The target is the bromodomain of human BAZ1A: GGVHELSAFEQLVVELVRHDDSWPFLKLVSKIQVPDYYDIIKKPIALNIIREKVNKCEYKLASEFIDDIELMFSNCFEYNPRNTSEAKAGTRLQAFFHIQAQKL

Starting antibody Fv (heavy chain H: and light chain L:, each numbered sequentially; target residues have no prefix): VH: QVQLQESGPGLVKPSQTLSLTCTVSGGSIDSGYSWHWIRQHPGKGLEWIGSIHHSGRTDYNPSLKSLVTISADTSKNQFSLKLSSVTAADTAVYYCARGPYTSDHYYMDVWGQGTTVTVSS VL: DIQMTQSPSSVSASVGDRVTITCKASQSISSYVAWYQQKPGKAPEPLIYSASYLYSGVPSRFSGSGSGTDFTLTISSLQPEDFATYYCQQANSFPLTFGQGTKLEIK

The predicted pose of the binder on its target:
Amino acid sequence: GGVHELSAFEQLVVELVRHDDSWPFLKLVSKIQVPDYYDIIKKPIALNIIREKVNKCEYKLASEFIDDIELMFSNCFEYNPRNTSEAKAGTRLQAFFHIQAQKL
Amino acid sequence: QVQLQESGPGLVKPSQTLSLTCTVSGGSIDSGYSWHWIRQHPGKGLEWIGSIHHSGRTDYNPSLKSLVTISADTSKNQFSLKLSSVTAADTAVYYCARGPYTSDHYYMDVWGQGTTVTVSS
Amino acid sequence: DIQMTQSPSSVSASVGDRVTITCKASQSISSYVAWYQQKPGKAPEPLIYSASYLYSGVPSRFSGSGSGTDFTLTISSLQPEDFATYYCQQANSFPLTFGQGTKLEIK
């Protein structure tokens, strides 16, 4: 998109990163710390990667940006059981994202 | 932007298998969304049939268990419904829909136009 | 299964009226309710998610509230284009279930 749209994507990513529940999503999951993660999750993504894609102007449509963020949450819910701290954080951050995404 | 379109036969005979396809455009089914089938019986409300996620995970209405299969074909950007052993009670308008994949709450944010299926001798 | 009981089943009202539709869940569903509008011959369209949040493009005269088991959809000043059937949906757990619908007729 245009310069205004890219600024909006950056602002939204910054708000997600600053959120208290961002901790499971800041960087890709470590294979050393979580050995089976990449056997289960085939399309890994994290906030640092999404932010880099915004900075490199890789998103042509708002829907592409939104889809990457929804993929990020989907991976969390696929890998982590419902009662884990990661899934609970994902639920709260996704709700926050849905409110913020209305502004796009 | 994203659009969903149902297709399939409008008339099915009792005891046969109802087969419907939802074609997705403007987005990918290989994504962080869940993909749903919902039906609406004549003069009645809506009934959720089931859903599929790109991981292959499916969830089905227990009232239709063993009779329903939902599958996806990512190369065609389509997902499908098969409902076996249909009766007149399966006459309905069938909708496909999508919503964000979640751990515990499921909303449908985009719907197809619907396709009418009549089960009749 | 969580049963969603919607009332009234139908309502007839004038342009400008305030209309309230209620939905009651058979058990607590927190705030996990969606509302849909369906015009004759058309697919349902999303109005509200999570009890009170409007989807983009939905007129501000629509509002939702509630938590637990009791939920409402309110149209603050009814317009002619609001003639439709309205459905609530619990989004808390599978199987997803819908209210029976409320048919709104404009006088």

All structures here, and all gains, losses and ties in binding, are computed rather than measured.

## Mutant 1

Swapping H:histidine 53 to tyrosine, H:histidine 54 to tyrosine and H:aspartate 104 to glutamate is predicted to reduce affinity slightly. H:Tyr53 loses the histidine's hydrogen bond to Ser74. Where H:His54 only grazes the target, the larger H:Tyr54 lies against Leu71, Ser74 and Glu78 and hydrogen-bonds to Ser74 and Asn75. However, H:Glu104 loses the salt bridge to Arg82 despite keeping its charge, which may offset those gains. The starting design remains the parent, the best design so far.

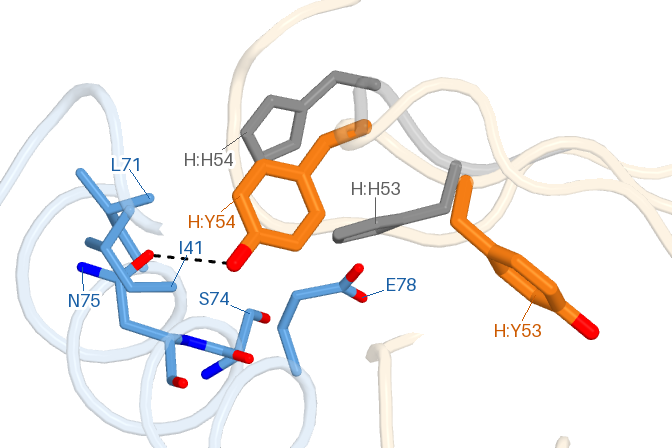
H:histidines 53 and 54 to tyrosine, with old side chains gray, new ones orange and target residues, including Leu71, Ser74 and Asn75, blue. In every panel, a dashed line is a polar contact in that particular model; the description keeps to bonds found in a majority of the models.

## Mutant 2

With H:histidines 53 and 54 to tyrosine and L:tyrosine 32 to tryptophan, the binder is expected to bind about as strongly as the parent, which stays. The heavy-chain tyrosines trade contacts as before, and neither light-chain ring holds the target. The Arg82 salt bridge survives, perhaps explaining the difference from mutant 1.

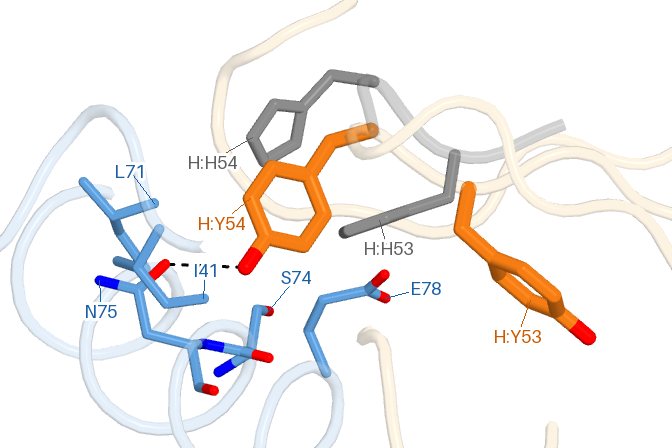
H:histidines 53 and 54 to tyrosine, beside Leu71, Ser74, Asn75 and Glu78.

## Mutant 3

For H:histidines 53, 54 and 105 to tyrosine, the predicted effect on binding is strongly unfavorable. H:His105 skims Thr91 and Gln94, and H:Tyr105 brushes more of that helix without settling against it. H:Tyr101 loses its packing with Phe77, so the larger ring may disturb CDR-H3.

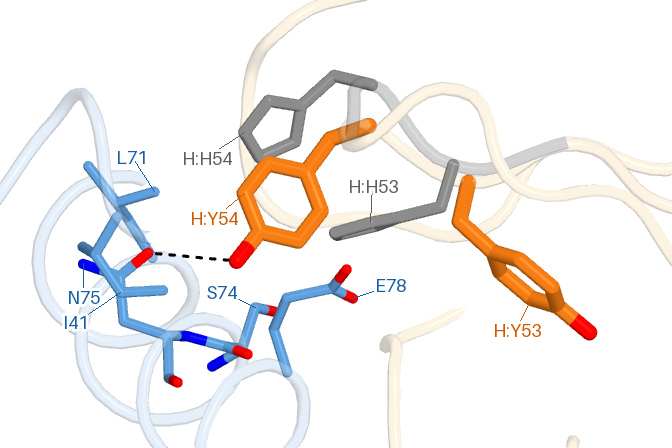
H:histidines 53 and 54 to tyrosine, near Ser74 and Asn75.

## Mutant 4

Swapping H:histidines 53 and 54 to tyrosine and H:threonine 102 to tyrosine is modelled as sharply affinity-reducing. H:Thr102 hardly reaches Phe77 and Gln94, whereas H:Tyr102 rests against Gln94 and His98 and hydrogen-bonds to the latter. These added contacts do not explain the loss.

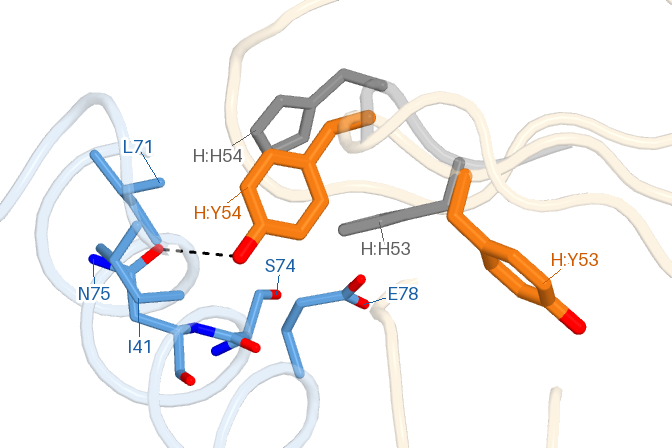
H:histidines 53 and 54 to tyrosine, with Leu71, Ser74 and Glu78.

## Mutant 5

With H:serine 31 to tyrosine, H:serine 34 to threonine, H:histidines 53 and 54 to tyrosine and L:serine 31 to tyrosine, the binder is predicted to bind more strongly. This becomes the parent.

H:Ser31 has no stable contact, but H:Tyr31 reaches Lys43, Asp67, Asp68 and Leu71 and hydrogen-bonds to Asp68. A ring tipped with a hydroxyl plausibly suits this mix of aliphatic and charged groups. H:Tyr54 repeats its earlier contacts, while Glu78 gains a hydrogen bond from H:Ser55 and a salt bridge from H:Arg57. The other new residues make no lasting contact, though no swap is isolated.

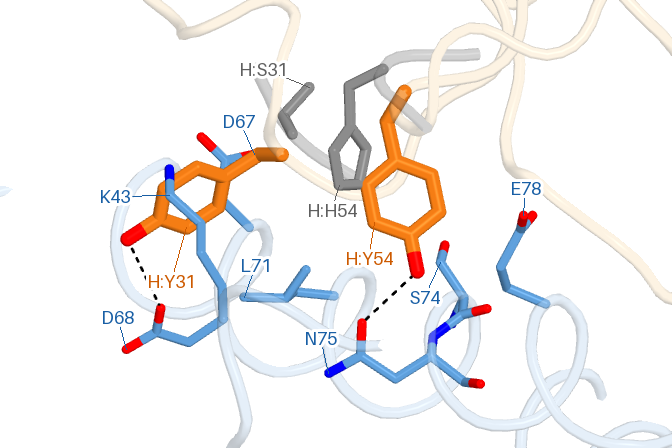
H:serine 31 and H:histidine 54 to tyrosine, with Lys43, Asp68, Leu71 and Asn75.

## Mutant 6

For H:histidine 105 to asparagine, the computed call is neutral, and the parent stays. Neither side chain holds the target. Elsewhere, new hydrogen bonds to His98 may balance lost contacts with Asp68 and Ser74.

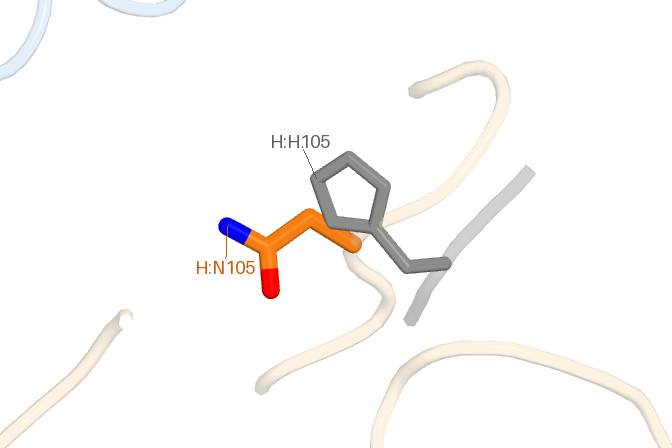
H:histidine 105 to asparagine, with no target residue close enough to draw.

## Mutant 7

Swapping H:isoleucine 29 to valine and L:tyrosine 31 back to serine probably reduces predicted affinity. Neither position engages the target before or after, so the contacts offer no explanation.

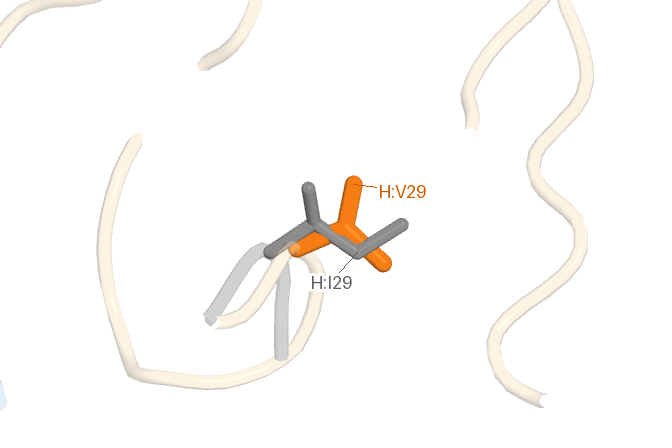
H:isoleucine 29 to valine, with no target residue nearby.

## Mutant 8

With H:aspartate 59 to glutamate, the binder is expected to bind about as strongly, and the swap is dropped. The longer acid, like the shorter one, finds no steady partner on the target.

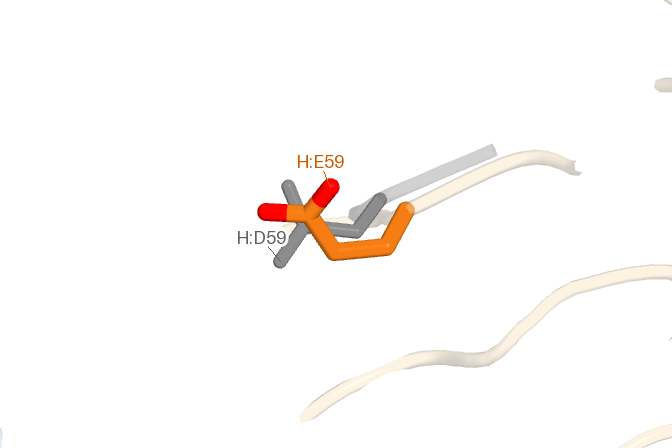
H:aspartate 59 to glutamate, with no target residue in range.

## Mutant 9

For H:serine 28 to asparagine, H:aspartate 59 to glutamate and L:tyrosine 31 to serine, the prediction is neutral, leaving the parent unchanged. H:Asn28 gives up the serine's glancing contact with Lys43, and the other two positions have no firm contact to lose.

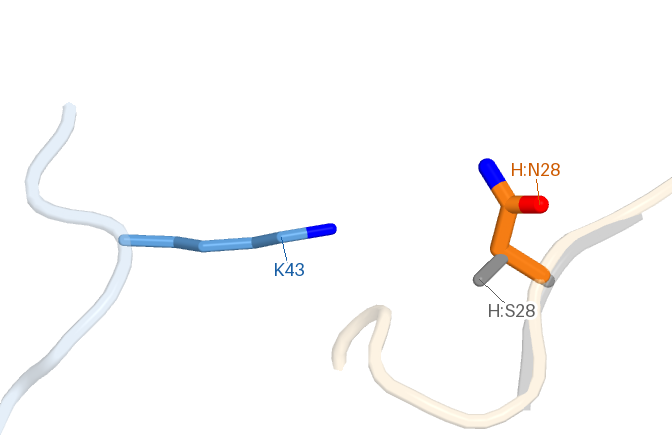
H:serine 28 to asparagine, near Lys43.

## Mutant 10

Swapping H:glycine 27 to histidine and L:tyrosine 31 to serine is predicted to enhance affinity, and both are carried forward. Glycine offers no side chain, whereas H:His27 sits against Asp67 and hydrogen-bonds to it, a natural pairing of imidazole and carboxylate. H:Tyr31 gives up its own packing there. The light-chain position stays out of contact, so the histidine is the likelier contributor, though it is not tested alone.

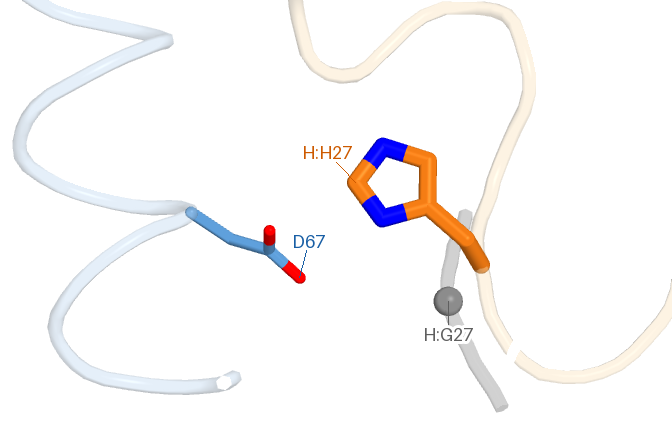
H:glycine 27 to histidine, beside Asp67.

## Mutant 11

With H:aspartate 59 to glutamate and L:serine 50 to tyrosine, modelled binding is about as strong, and the parent stays. H:Glu59 again finds no partner. Unlike the serine, L:Tyr50 reaches Ala95, but H:Tyr54 loses its hydrogen bond to the Ser74 backbone, so gains and losses may cancel.

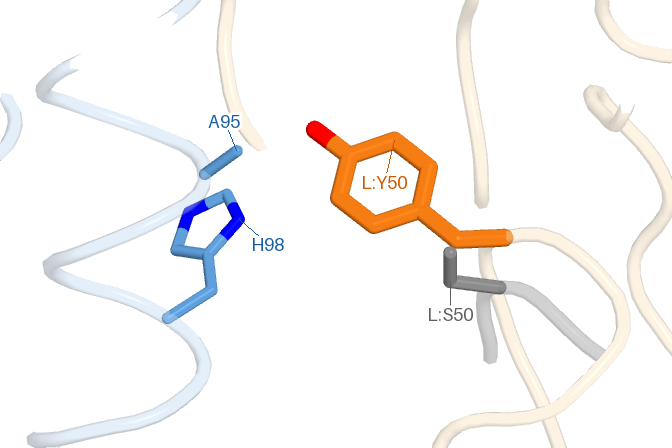
L:serine 50 to tyrosine, near Ala95 and His98.

## Mutant 12

For H:histidine 27 back to glycine and H:histidine 105 to asparagine, the computed call is slightly unfavorable. H:Gly27 loses the hold on Asp67, and H:Asn105 loses a faint touch on Thr91. Since the asparagine alone is neutral in mutant 6, the missing H:His27 is the more plausible cause.

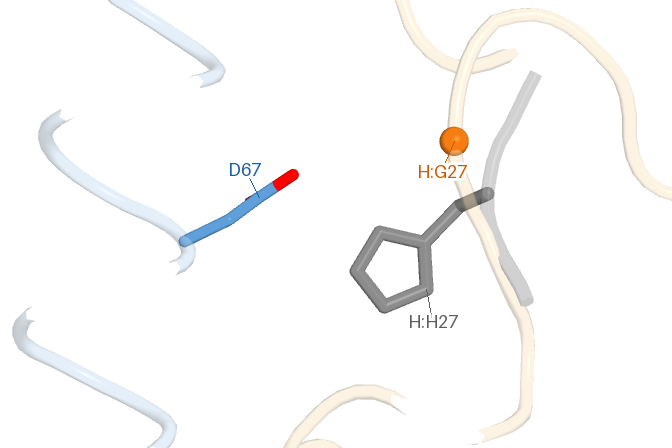
H:histidine 27 to glycine, beside Asp67.

## Mutant 13

Swapping H:serine 103 to threonine and L:serine 50 to tyrosine is modelled as affinity-enhancing, giving a new parent. H:Thr103 keeps the serine's Phe77 packing and Thr91 hydrogen bond, and adds packing and a backbone hydrogen bond with Arg82. Its extra methyl may improve the fit without sacrificing the hydroxyl. L:Tyr50 now lies against both Ala95 and His98, so either swap or both could be responsible.

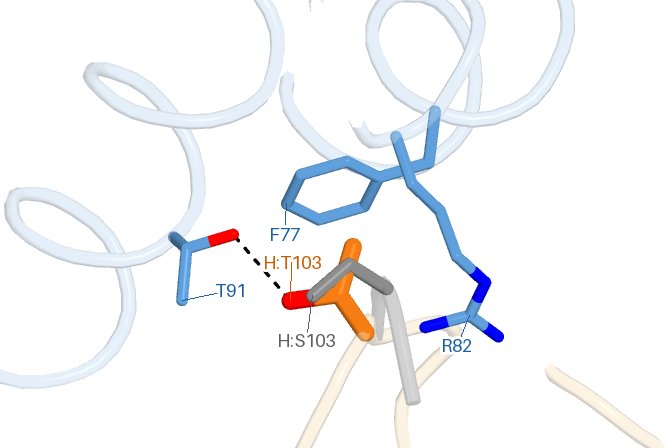
H:serine 103 to threonine, among Phe77, Arg82 and Thr91.

## Mutant 14

With H:aspartate 59 to glutamate and L:tyrosine 32 to histidine, the binder is expected to bind about as strongly, and neither swap is kept. Both positions stay out of steady contact. H:Thr102 loses its hydrogen bond to Gln94 at no apparent cost.

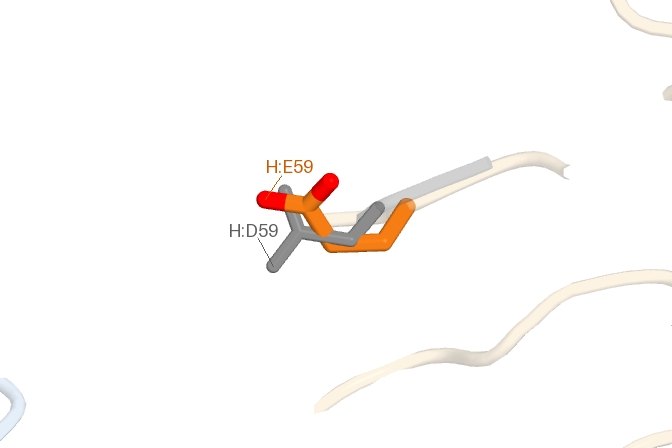
H:aspartate 59 to glutamate, with no target residue close by.

## Mutant 15

For H:histidine 105 to asparagine and L:tyrosine 32 to histidine, the prediction is slightly favorable, and both join the parent. Neither new residue holds the target, and the packing of H:His105 against Ala95 disappears. However, H:Tyr107 now leans on His98 and hydrogen-bonds to it. Any benefit seems indirect and dependent on context, since earlier mutants carrying either swap show no gain.

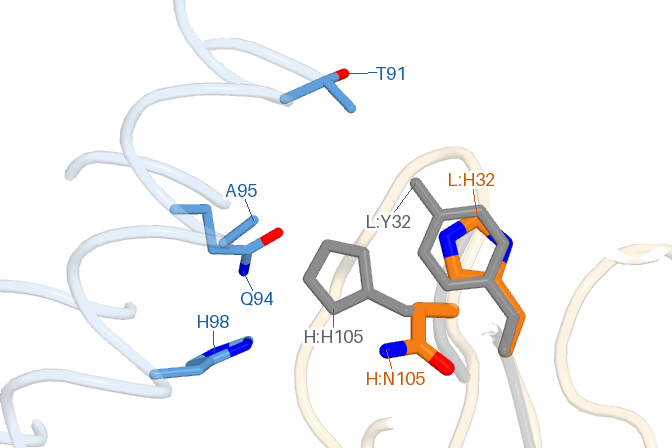
H:histidine 105 to asparagine and L:tyrosine 32 to histidine, with Thr91, Gln94, Ala95 and His98.

## Mutant 16

Swapping H:tyrosine 101 to lysine and L:tyrosine 49 to histidine is predicted to reduce affinity greatly. H:Lys101 still lies along Ser74, Phe77 and Glu78, but trades the tyrosine's hydrogen bonds with Glu78 for a salt bridge. L:His49 still touches His98 but loses the hydrogen bond to its backbone. A flexible chain and a shorter ring may be poor substitutes for tyrosine, though their costs cannot be separated.

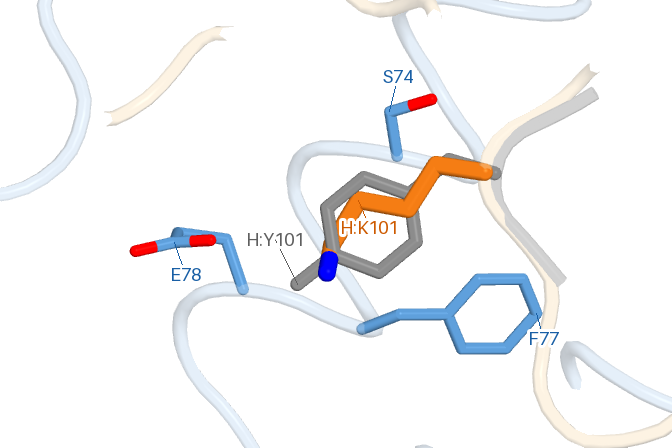
H:tyrosine 101 to lysine, beside Ser74, Phe77 and Glu78.

## Mutant 17

With H:tyrosine 33 to glutamine and H:tyrosine 54 to histidine, the binder is expected to bind far less strongly. H:Gln33 keeps a backbone hydrogen bond to Ser74 but lets go of Asp67 and Glu70. H:His54 retains only packing with Ser74, losing Leu71, Asn75 and Glu78. Lost aromatic coverage of this helix is a likely cause, and both swaps may contribute.

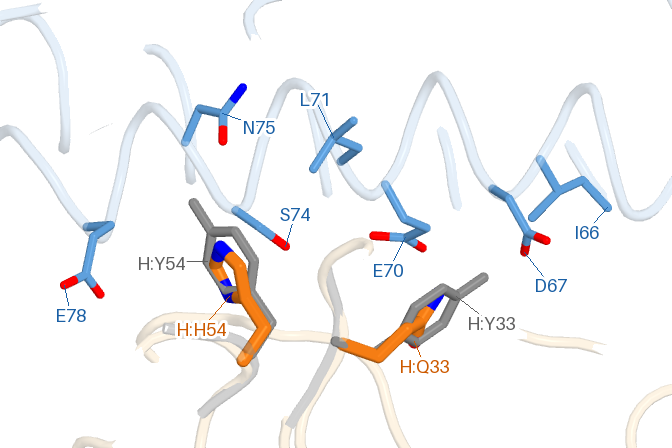
H:tyrosine 33 to glutamine and H:tyrosine 54 to histidine, with Asp67, Glu70, Leu71, Ser74 and Asn75.

## What the target wants

The best design is mutant 15, predicted to bind far better than the start: VH: QVQLQESGPGLVKPSQTLSLTCTVSGHSIDYGYTWHWIRQHPGKGLEWIGSIYYSGRTDYNPSLKSLVTISADTSKNQFSLKLSSVTAADTAVYYCARGPYTTDNYYMDVWGQGTTVTVSS VL: DIQMTQSPSSVSASVGDRVTITCKASQSISSHVAWYQQKPGKAPEPLIYYASYLYSGVPSRFSGSGSGTDFTLTISSLQPEDFATYYCQQANSFPLTFGQGTKLEIK

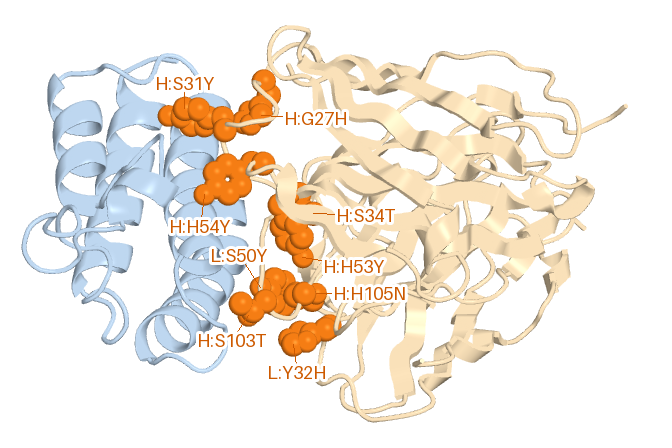
The final complex, with the target pale blue, the binder pale orange and side chains that differ from the start as orange spheres.

Along the acidic helix from Asp67 to Glu78, the predictions favor rings that both pack and hydrogen-bond: H:His27, H:Tyr31, H:Tyr33, H:Tyr54 and H:Tyr101. Complementary charges flank them, with H:Asp30 meeting Lys43 and H:Arg57 meeting Glu78.

Between Phe77, Arg82 and Thr91, the favored design has a small hydroxyl-bearing residue, H:Thr103. The helix from Ala95 to Gln102 takes more tyrosines: H:Tyr107, L:Tyr49 and L:Tyr50 surround His98, and L:Tyr53 covers Ile99.

The predictions do not favor tyrosine everywhere. Mutants that put it in place of H:Thr102 or H:His105 fare much worse, as do those that replace established interface tyrosines in pairs, even when a salt bridge results. Swaps away from the contact surface mostly offer little. The favored pattern keeps the middle of CDR-H3 compact and places aromatic hydrogen-bond donors where they can lie against the helices.